Engineer: The target is a HEAT repeat domain-containing protein from Chloroflexota, possibly a single domain of it: MMARIEAGVLRAHRTDADPNVKRTTLEALGYCLLPEVNEALLAASKTSDAKLLASACLAMGHTCDSARWSKLVAGSLDHAVDFVRTAAVHACGELQLQSAVPQILELAMDGEPDTVSQAVWALGEIGGTDARAALYQLQGLAEKDAELSEEIEEAIATLELLSGEIDFDLMDGTDDDDPDVEDSPRRKAA

The starting design is a 64-residue minibinder: MTKEEVKARVLEIYDELLAEGYGGDPIEMIDALEARLMERLGEENRKFIDQFMWLARLFHRSNS

In silico complex, binder last:
Amino acid sequence: MMARIEAGVLRAHRTDADPNVKRTTLEALGYCLLPEVNEALLAASKTSDAKLLASACLAMGHTCDSARWSKLVAGSLDHAVDFVRTAAVHACGELQLQSAVPQILELAMDGEPDTVSQAVWALGEIGGTDARAALYQLQGLAEKDAELSEEIEEAIATLELLSGEIDFDLMDGTDDDDPDVEDSPRRKAA
Amino acid sequence: MTKEEVKARVLEIYDELLAEGYGGDPIEMIDALEARLMERLGEENRKFIDQFMWLARLFHRSNS
Repeated sequence: MMARIEAGVLRAHRTDADPNVKRTTLEALGYCLLPEVNEALLAASKTSDAKLLASACLAMGHTCDSARWSKLVAGSLDHAVDFVRTAAVHACGELQLQSAVPQILELAMDGEPDTVSQAVWALGEIGGTDARAALYQLQGLAEKDAELSEEIEEAIATLELLSGEIDFDLMDGTDDDDPDVEDSPRRKAA
Repeated sequence: MTKEEVKARVLEIYDELLAEGYGGDPIEMIDALEARLMERLGEENRKFIDQFMWLARLFHRSNS
């Protein structure tokens, strides 16, 4: 089953002339476990086509291979085109790229609505002390915006769920070193 | 679990479901596959489960 799907996605990406198919299949390649994925993503990262570059960023996030892709994805956070920045933000969330938190916060404060929503989501996925502090700062700024406030609360809930699993286990074993363990950025163990 | 380990489990459970008679209805097969993956692998593997379920749904759409 999976081998046929993965080979079919790769063949479609390599052979179809339709730009929409090339972008869609590139994004799907990020889910695949093919050795050829790395070459395809690297090649797409060198494009001048902003739509294809955004799809490459999304696919890099889908691989969950932060060691390989984090530098290229983070480099796209300051791209001139907003939907490339939005795709890079999403990929940073998927890769859980802690070092991207300051730039993602800037995009959440001064970005287009889609970028703001993705930045809030990404902060919840990344977690940690800096991401938690960023979400609380955004919550204070968004108190008059009910839709954004709800998105921020959802991201905080995601961050707390992941942190709470780790903190719960640690609190049972180590109560002397954590006056505010729930604020600890350690993330989940499970 | 690694992504490779989750993929191996997807393939194993798919074969189990075929042996149990799920192969006649693509929707019933996909729902059962997802439910059994979540039951056996747990929430910590949800990201990889969701990625492989996305690919599995694509497969059944193209073969329906």

How does it sit on the target?

Analyst: The prediction cannot place it reliably, so there are no starting contacts to describe. All structures here are computed, and each effect on binding is a judgment drawn from a model's rating of the interface, with nothing measured.

Engineer: The first step pairs two swaps in the binder's first helix, p.Lys3Arg and p.Lys7Leu. What happens?

Analyst: The pair underperforms the start in silico. One swap keeps a positive charge and the other removes one, but neither design has a dependable pose, so contacts cannot explain the result. The start remains the working design.

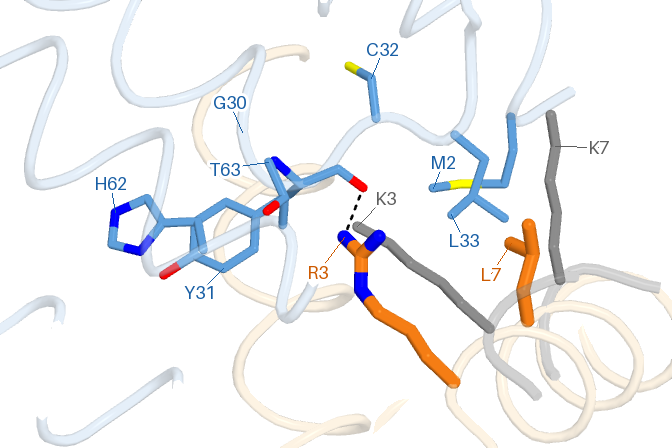
Binder swaps p.Lys3Arg and p.Lys7Leu, with old side chains gray, new ones orange and target residues, including Met2, Tyr31 and Leu33, blue. In every panel, a dashed line is a polar contact in that particular model; some don't hold up in repeat predictions, and the text doesn't count them.

Engineer: What about p.Glu4Asp in the same helix?

Analyst: It scores below the working design and is dropped. The acidic side chain becomes one carbon shorter, but with the placement still uncertain, the cause is unclear.

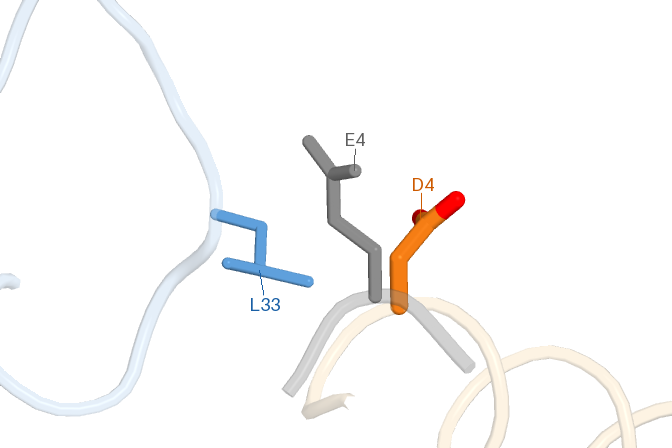
The swap p.Glu4Asp, with target Leu33.

Engineer: And p.Leu11Asp, further along that helix?

Analyst: This is predicted to improve binding greatly, and it becomes the working design. The binder now has a well-defined pose, in which Asp11 hydrogen-bonds to the backbone of target Met1 and Met2 and rests against Met2. A carboxylate can accept backbone hydrogen bonds where leucine cannot, which probably anchors the start of the target chain.

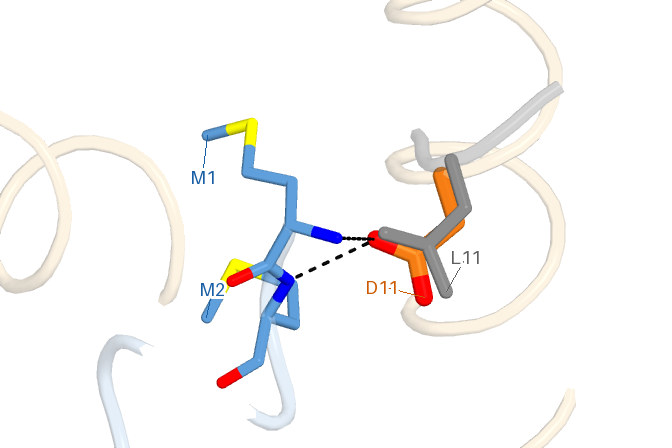
The swap p.Leu11Asp, with target Met1 and Met2.

Engineer: How does p.Leu33Phe fare in the binder's second helix?

Analyst: It underperforms in silico, so leucine stays. Leucine lay against target Met1, whereas phenylalanine finds no lasting partner and the pose shifts. Contacts appear elsewhere, including binder Phe52 with target Ile5, but binder Asp11 stops packing against target Met2, and binder Gln51 loses a hydrogen bond to the backbone of target His62. The ring may be too bulky for the earlier arrangement.

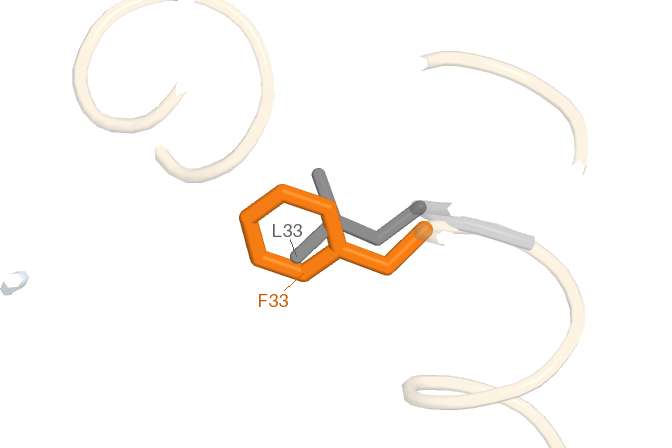
The swap p.Leu33Phe, with the old binder laid onto the new pose.

Engineer: What does p.Phe59Met do in the third helix?

Analyst: It scores about level with the working design and is not kept. Both side chains meet target Ile5, suggesting that either hydrophobic group can cover that spot.

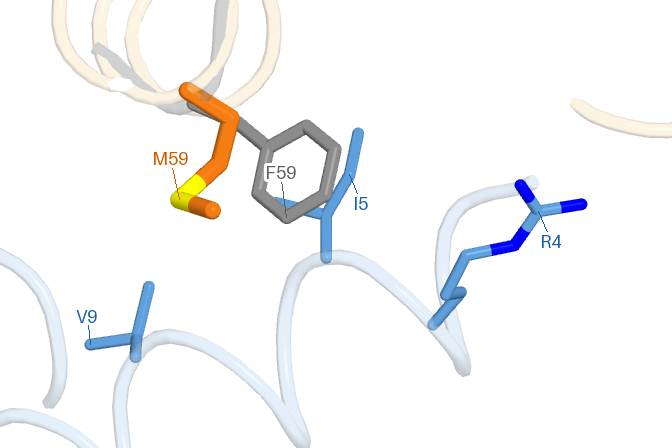
The swap p.Phe59Met, with target Arg4, Ile5 and Val9.

Engineer: And p.Leu55Pro, a turn earlier?

Analyst: It is predicted to impair binding severely and is discarded. Leu55 nestles among target Met2, Ala28, Tyr31 and Cys32, while the proline variant cannot be placed with confidence. Proline lacks a backbone hydrogen-bond donor, so it probably distorts the helix as well as removing that packing.

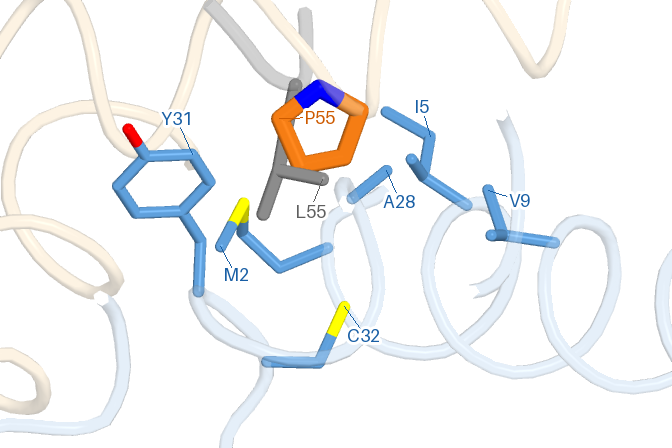
The swap p.Leu55Pro, with target residues including Met2, Ala28, Tyr31 and Cys32.

Engineer: Next door is p.Ala56Ile. How does that compare?

Analyst: It outperforms the working design in silico and is carried forward. Alanine only grazed target Met1 and Ile5, while isoleucine presses against both and against Met2. The larger hydrophobic group seems to fill spare room, outweighing the loss of packing between binder Leu33 and target Met1.

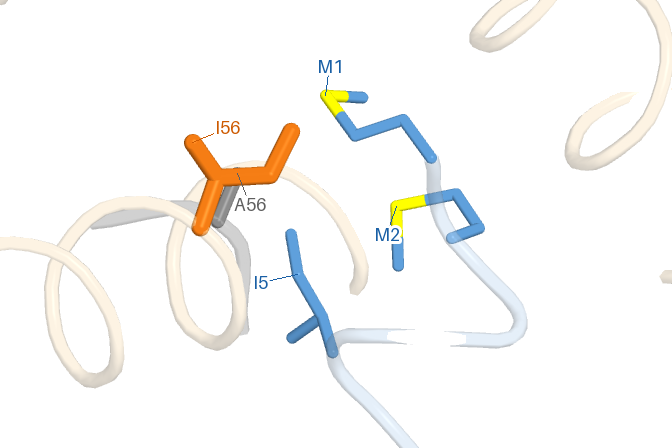
The swap p.Ala56Ile, with target Met1, Met2 and Ile5.

Engineer: Back in the first helix, what about p.Lys7Arg?

Analyst: Predicted binding is essentially unchanged, so lysine stays. Both residues form a salt bridge with target Glu6 and lie against target Met2 and Leu33. Arginine adds packing against Glu6, to no evident benefit.

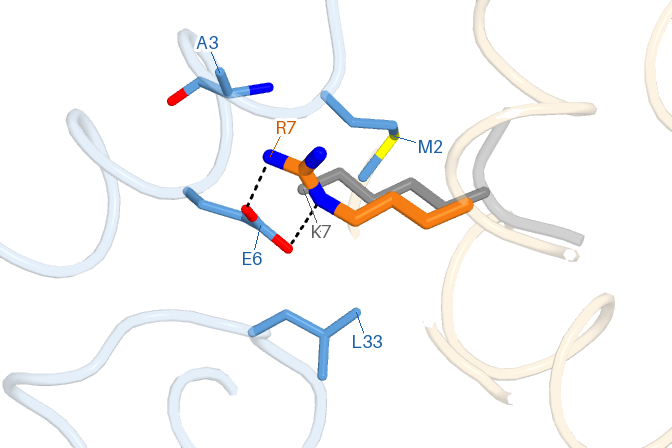
The swap p.Lys7Arg, with target Met2, Ala3, Glu6 and Leu33.

Engineer: This step combines p.Leu33Met in the second helix with p.Phe52Tyr in the third. The result?

Analyst: Together they score below the working design, and neither is kept. Methionine settles against target Met1, which leucine now only brushes, and tyrosine retains phenylalanine's contact with target Met2. The added hydroxyl might suit that nonpolar spot poorly, but the two effects cannot be separated.

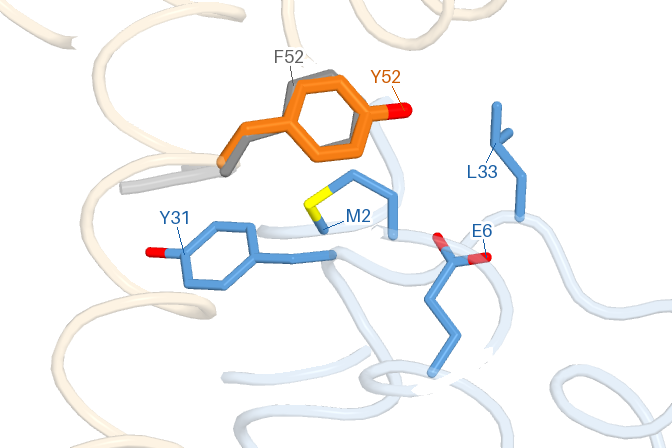
The swap p.Phe52Tyr, with target Met2, Glu6, Tyr31 and Leu33.

Engineer: What happens with p.Ile56Pro in the third helix?

Analyst: It underperforms by a wide margin in silico, so isoleucine stays. Packing against target Met1, Met2 and Ile5 gives way to an uncertain pose. As at position 55, proline likely disrupts a helix that carries much of the interface.

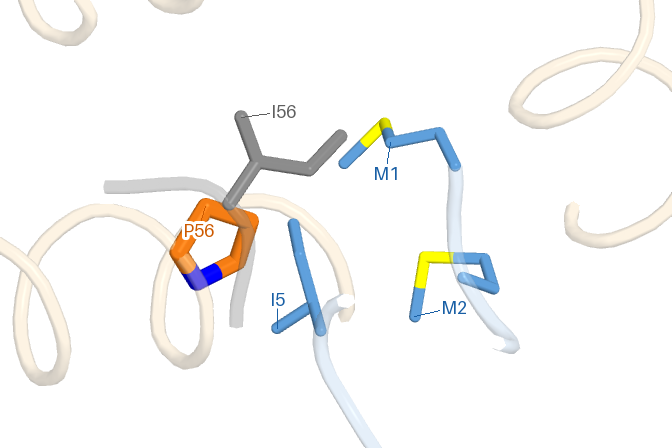
The swap p.Ile56Pro, with target Met1, Met2 and Ile5.

Engineer: And p.Met38Ile in the second helix?

Analyst: The two versions score about the same, and methionine is retained. Neither residue touches the target consistently, which probably explains the indifference.

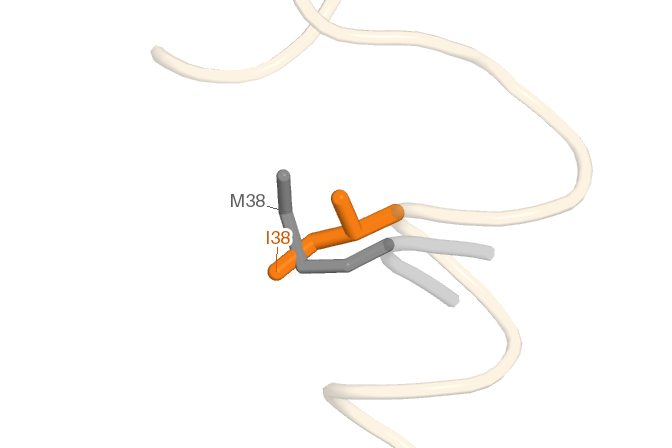
The swap p.Met38Ile, with no target residue near enough to draw.

Engineer: How about p.Trp54Tyr in the third helix?

Analyst: That scores above the working design and is adopted. Both rings rest against target Ala28 and Tyr31, so the contacts alone do not explain the gain. The smaller ring may fit this surface more comfortably.

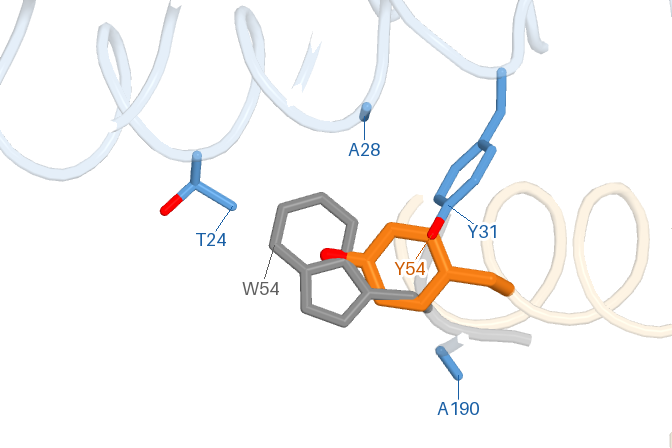
The swap p.Trp54Tyr, with target residues including Thr24, Ala28 and Tyr31.

Engineer: What does p.Gly24Pro do in a binder loop?

Analyst: It makes no appreciable difference in silico, and glycine stays. Neither residue engages the target steadily. Proline seems tolerable here, outside the helices and the interface.

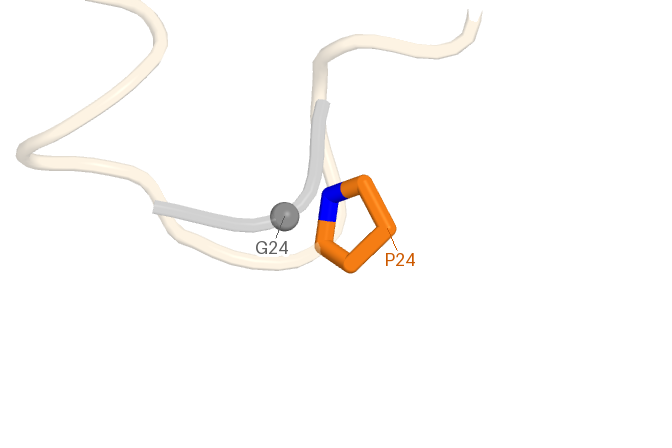
The swap p.Gly24Pro, with no target residue close enough to show.

Engineer: What about p.Asp50Asn together with p.Leu55Phe, both in the third helix?

Analyst: The pair scores far below the working design and is set aside. Position 50 has no stable target contact either way. Phe55 keeps target Met2, Ala28 and Cys32, loses Tyr31, and reaches Ile5, Glu6, Val9 and Leu29, while binder Phe59 gains target Val9. Touching more residues need not mean a better fit. The ring may crowd a leucine-sized hollow, though the lost charge at position 50 could also matter.

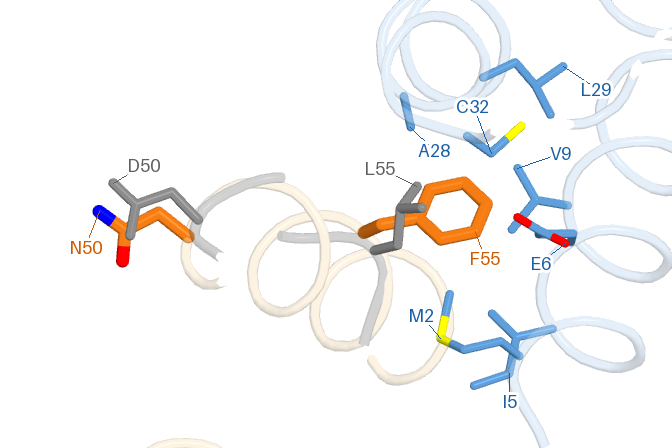
The swaps p.Leu55Phe and p.Asp50Asn, with target residues including Met2, Ile5, Val9 and Ala28.

Engineer: How does p.Lys3Arg do alone on the present working design?

Analyst: It is predicted to impair binding, so lysine remains. Both residues hydrogen-bond to the backbone of target Tyr31, but arginine leans on Tyr31 where lysine lay against target Leu33. Lysine's slimmer tip may suit that edge of the site better.

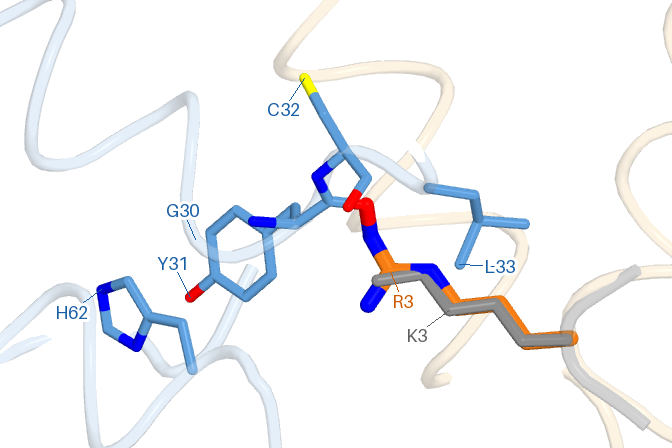
The swap p.Lys3Arg, with target residues including Tyr31, Cys32 and Leu33.

Engineer: And p.Leu58Phe with p.Ser62Leu, toward the end of the third helix?

Analyst: The combination outperforms the working design in silico, and both swaps are kept. Leu58 only skimmed target Thr24 and Ala28, whereas phenylalanine sits against both, plus Val9 and Thr25. Leu62 reaches target Ala12, where serine had no regular partner. They appear to extend the hydrophobic interface along the target's helices, though neither can be credited alone.

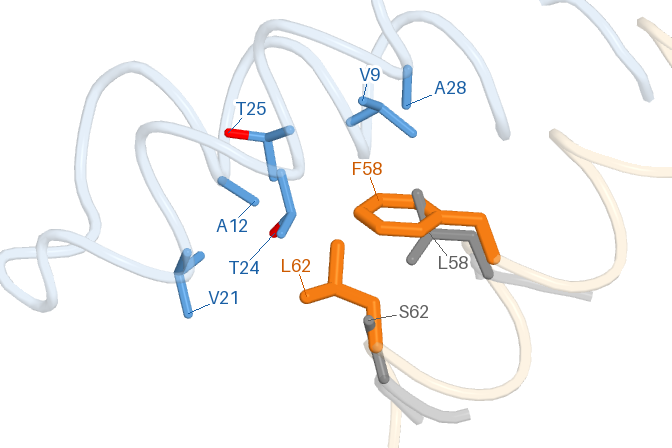
The swaps p.Leu58Phe and p.Ser62Leu, with target residues including Val9, Ala12, Thr24, Thr25 and Ala28.

Engineer: What about p.Phe52Val, earlier in that helix?

Analyst: It scores below the working design and is not taken up. Valine still contacts target Met2, and binder Asp11 gains packing against target Met1, so no lost partner accounts for it. Valine may cover Met2 less fully, and it generally favors helices less.

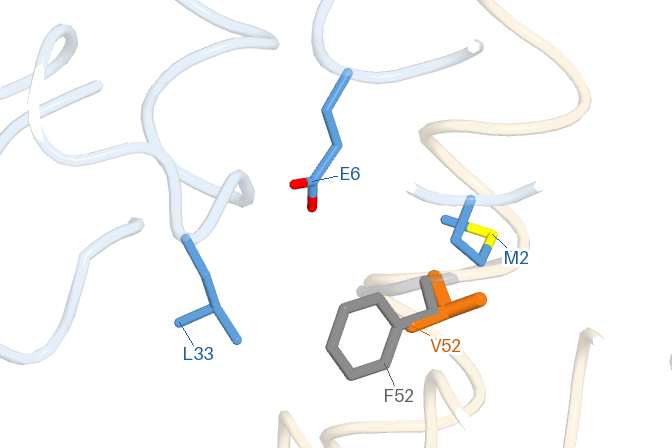
The swap p.Phe52Val, with target Met2, Glu6 and Leu33.

Engineer: Which design comes out best overall?

Analyst: The one carrying p.Leu11Asp, p.Trp54Tyr, p.Ala56Ile, p.Leu58Phe and p.Ser62Leu. It scores far above the start and has a confidently predicted interface. Its sequence is: MTKEEVKARVDEIYDELLAEGYGGDPIEMIDALEARLMERLGEENRKFIDQFMYLIRFFHRLNS

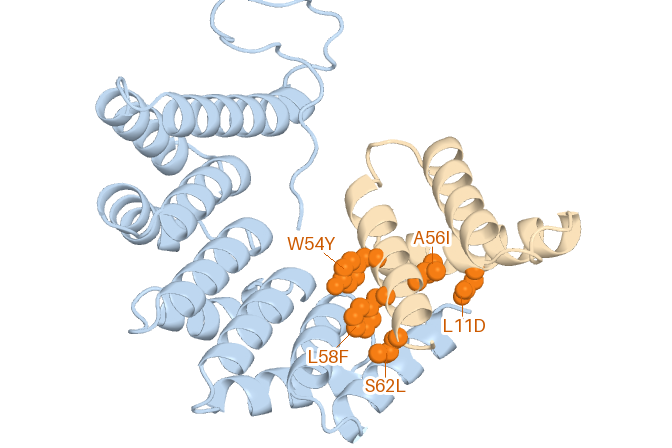
The whole final complex, with the target pale blue, the binder pale orange and side chains that differ from the start as orange spheres.

Engineer: So what does this target want from a binder?

Analyst: The predictions favor polar anchors on the binder's first helix beside a hydrophobic face on its third. The anchors are Asp11 for the backbone of target Met1 and Met2, lysine or arginine at 7 for target Glu6, and Lys3 for the backbone of target Tyr31.

On the third helix, they favor Phe52 over target Met2, Leu55 among target Met2, Ala28, Tyr31 and Cys32, and Ile56 against target Met1, Met2 and Ile5. Tyrosine is preferred to tryptophan at 54, phenylalanine or methionine serves at 59, and Phe58 with Leu62 extends the face toward target Val9 and Ala12.

They disfavor proline at binder positions 55 and 56, valine at 52, phenylalanine at 33 and arginine at 3, as well as phenylalanine at 55 when paired with asparagine at 50. Added bulk appears most useful where a side chain falls just short of the target, and risky where it already fits.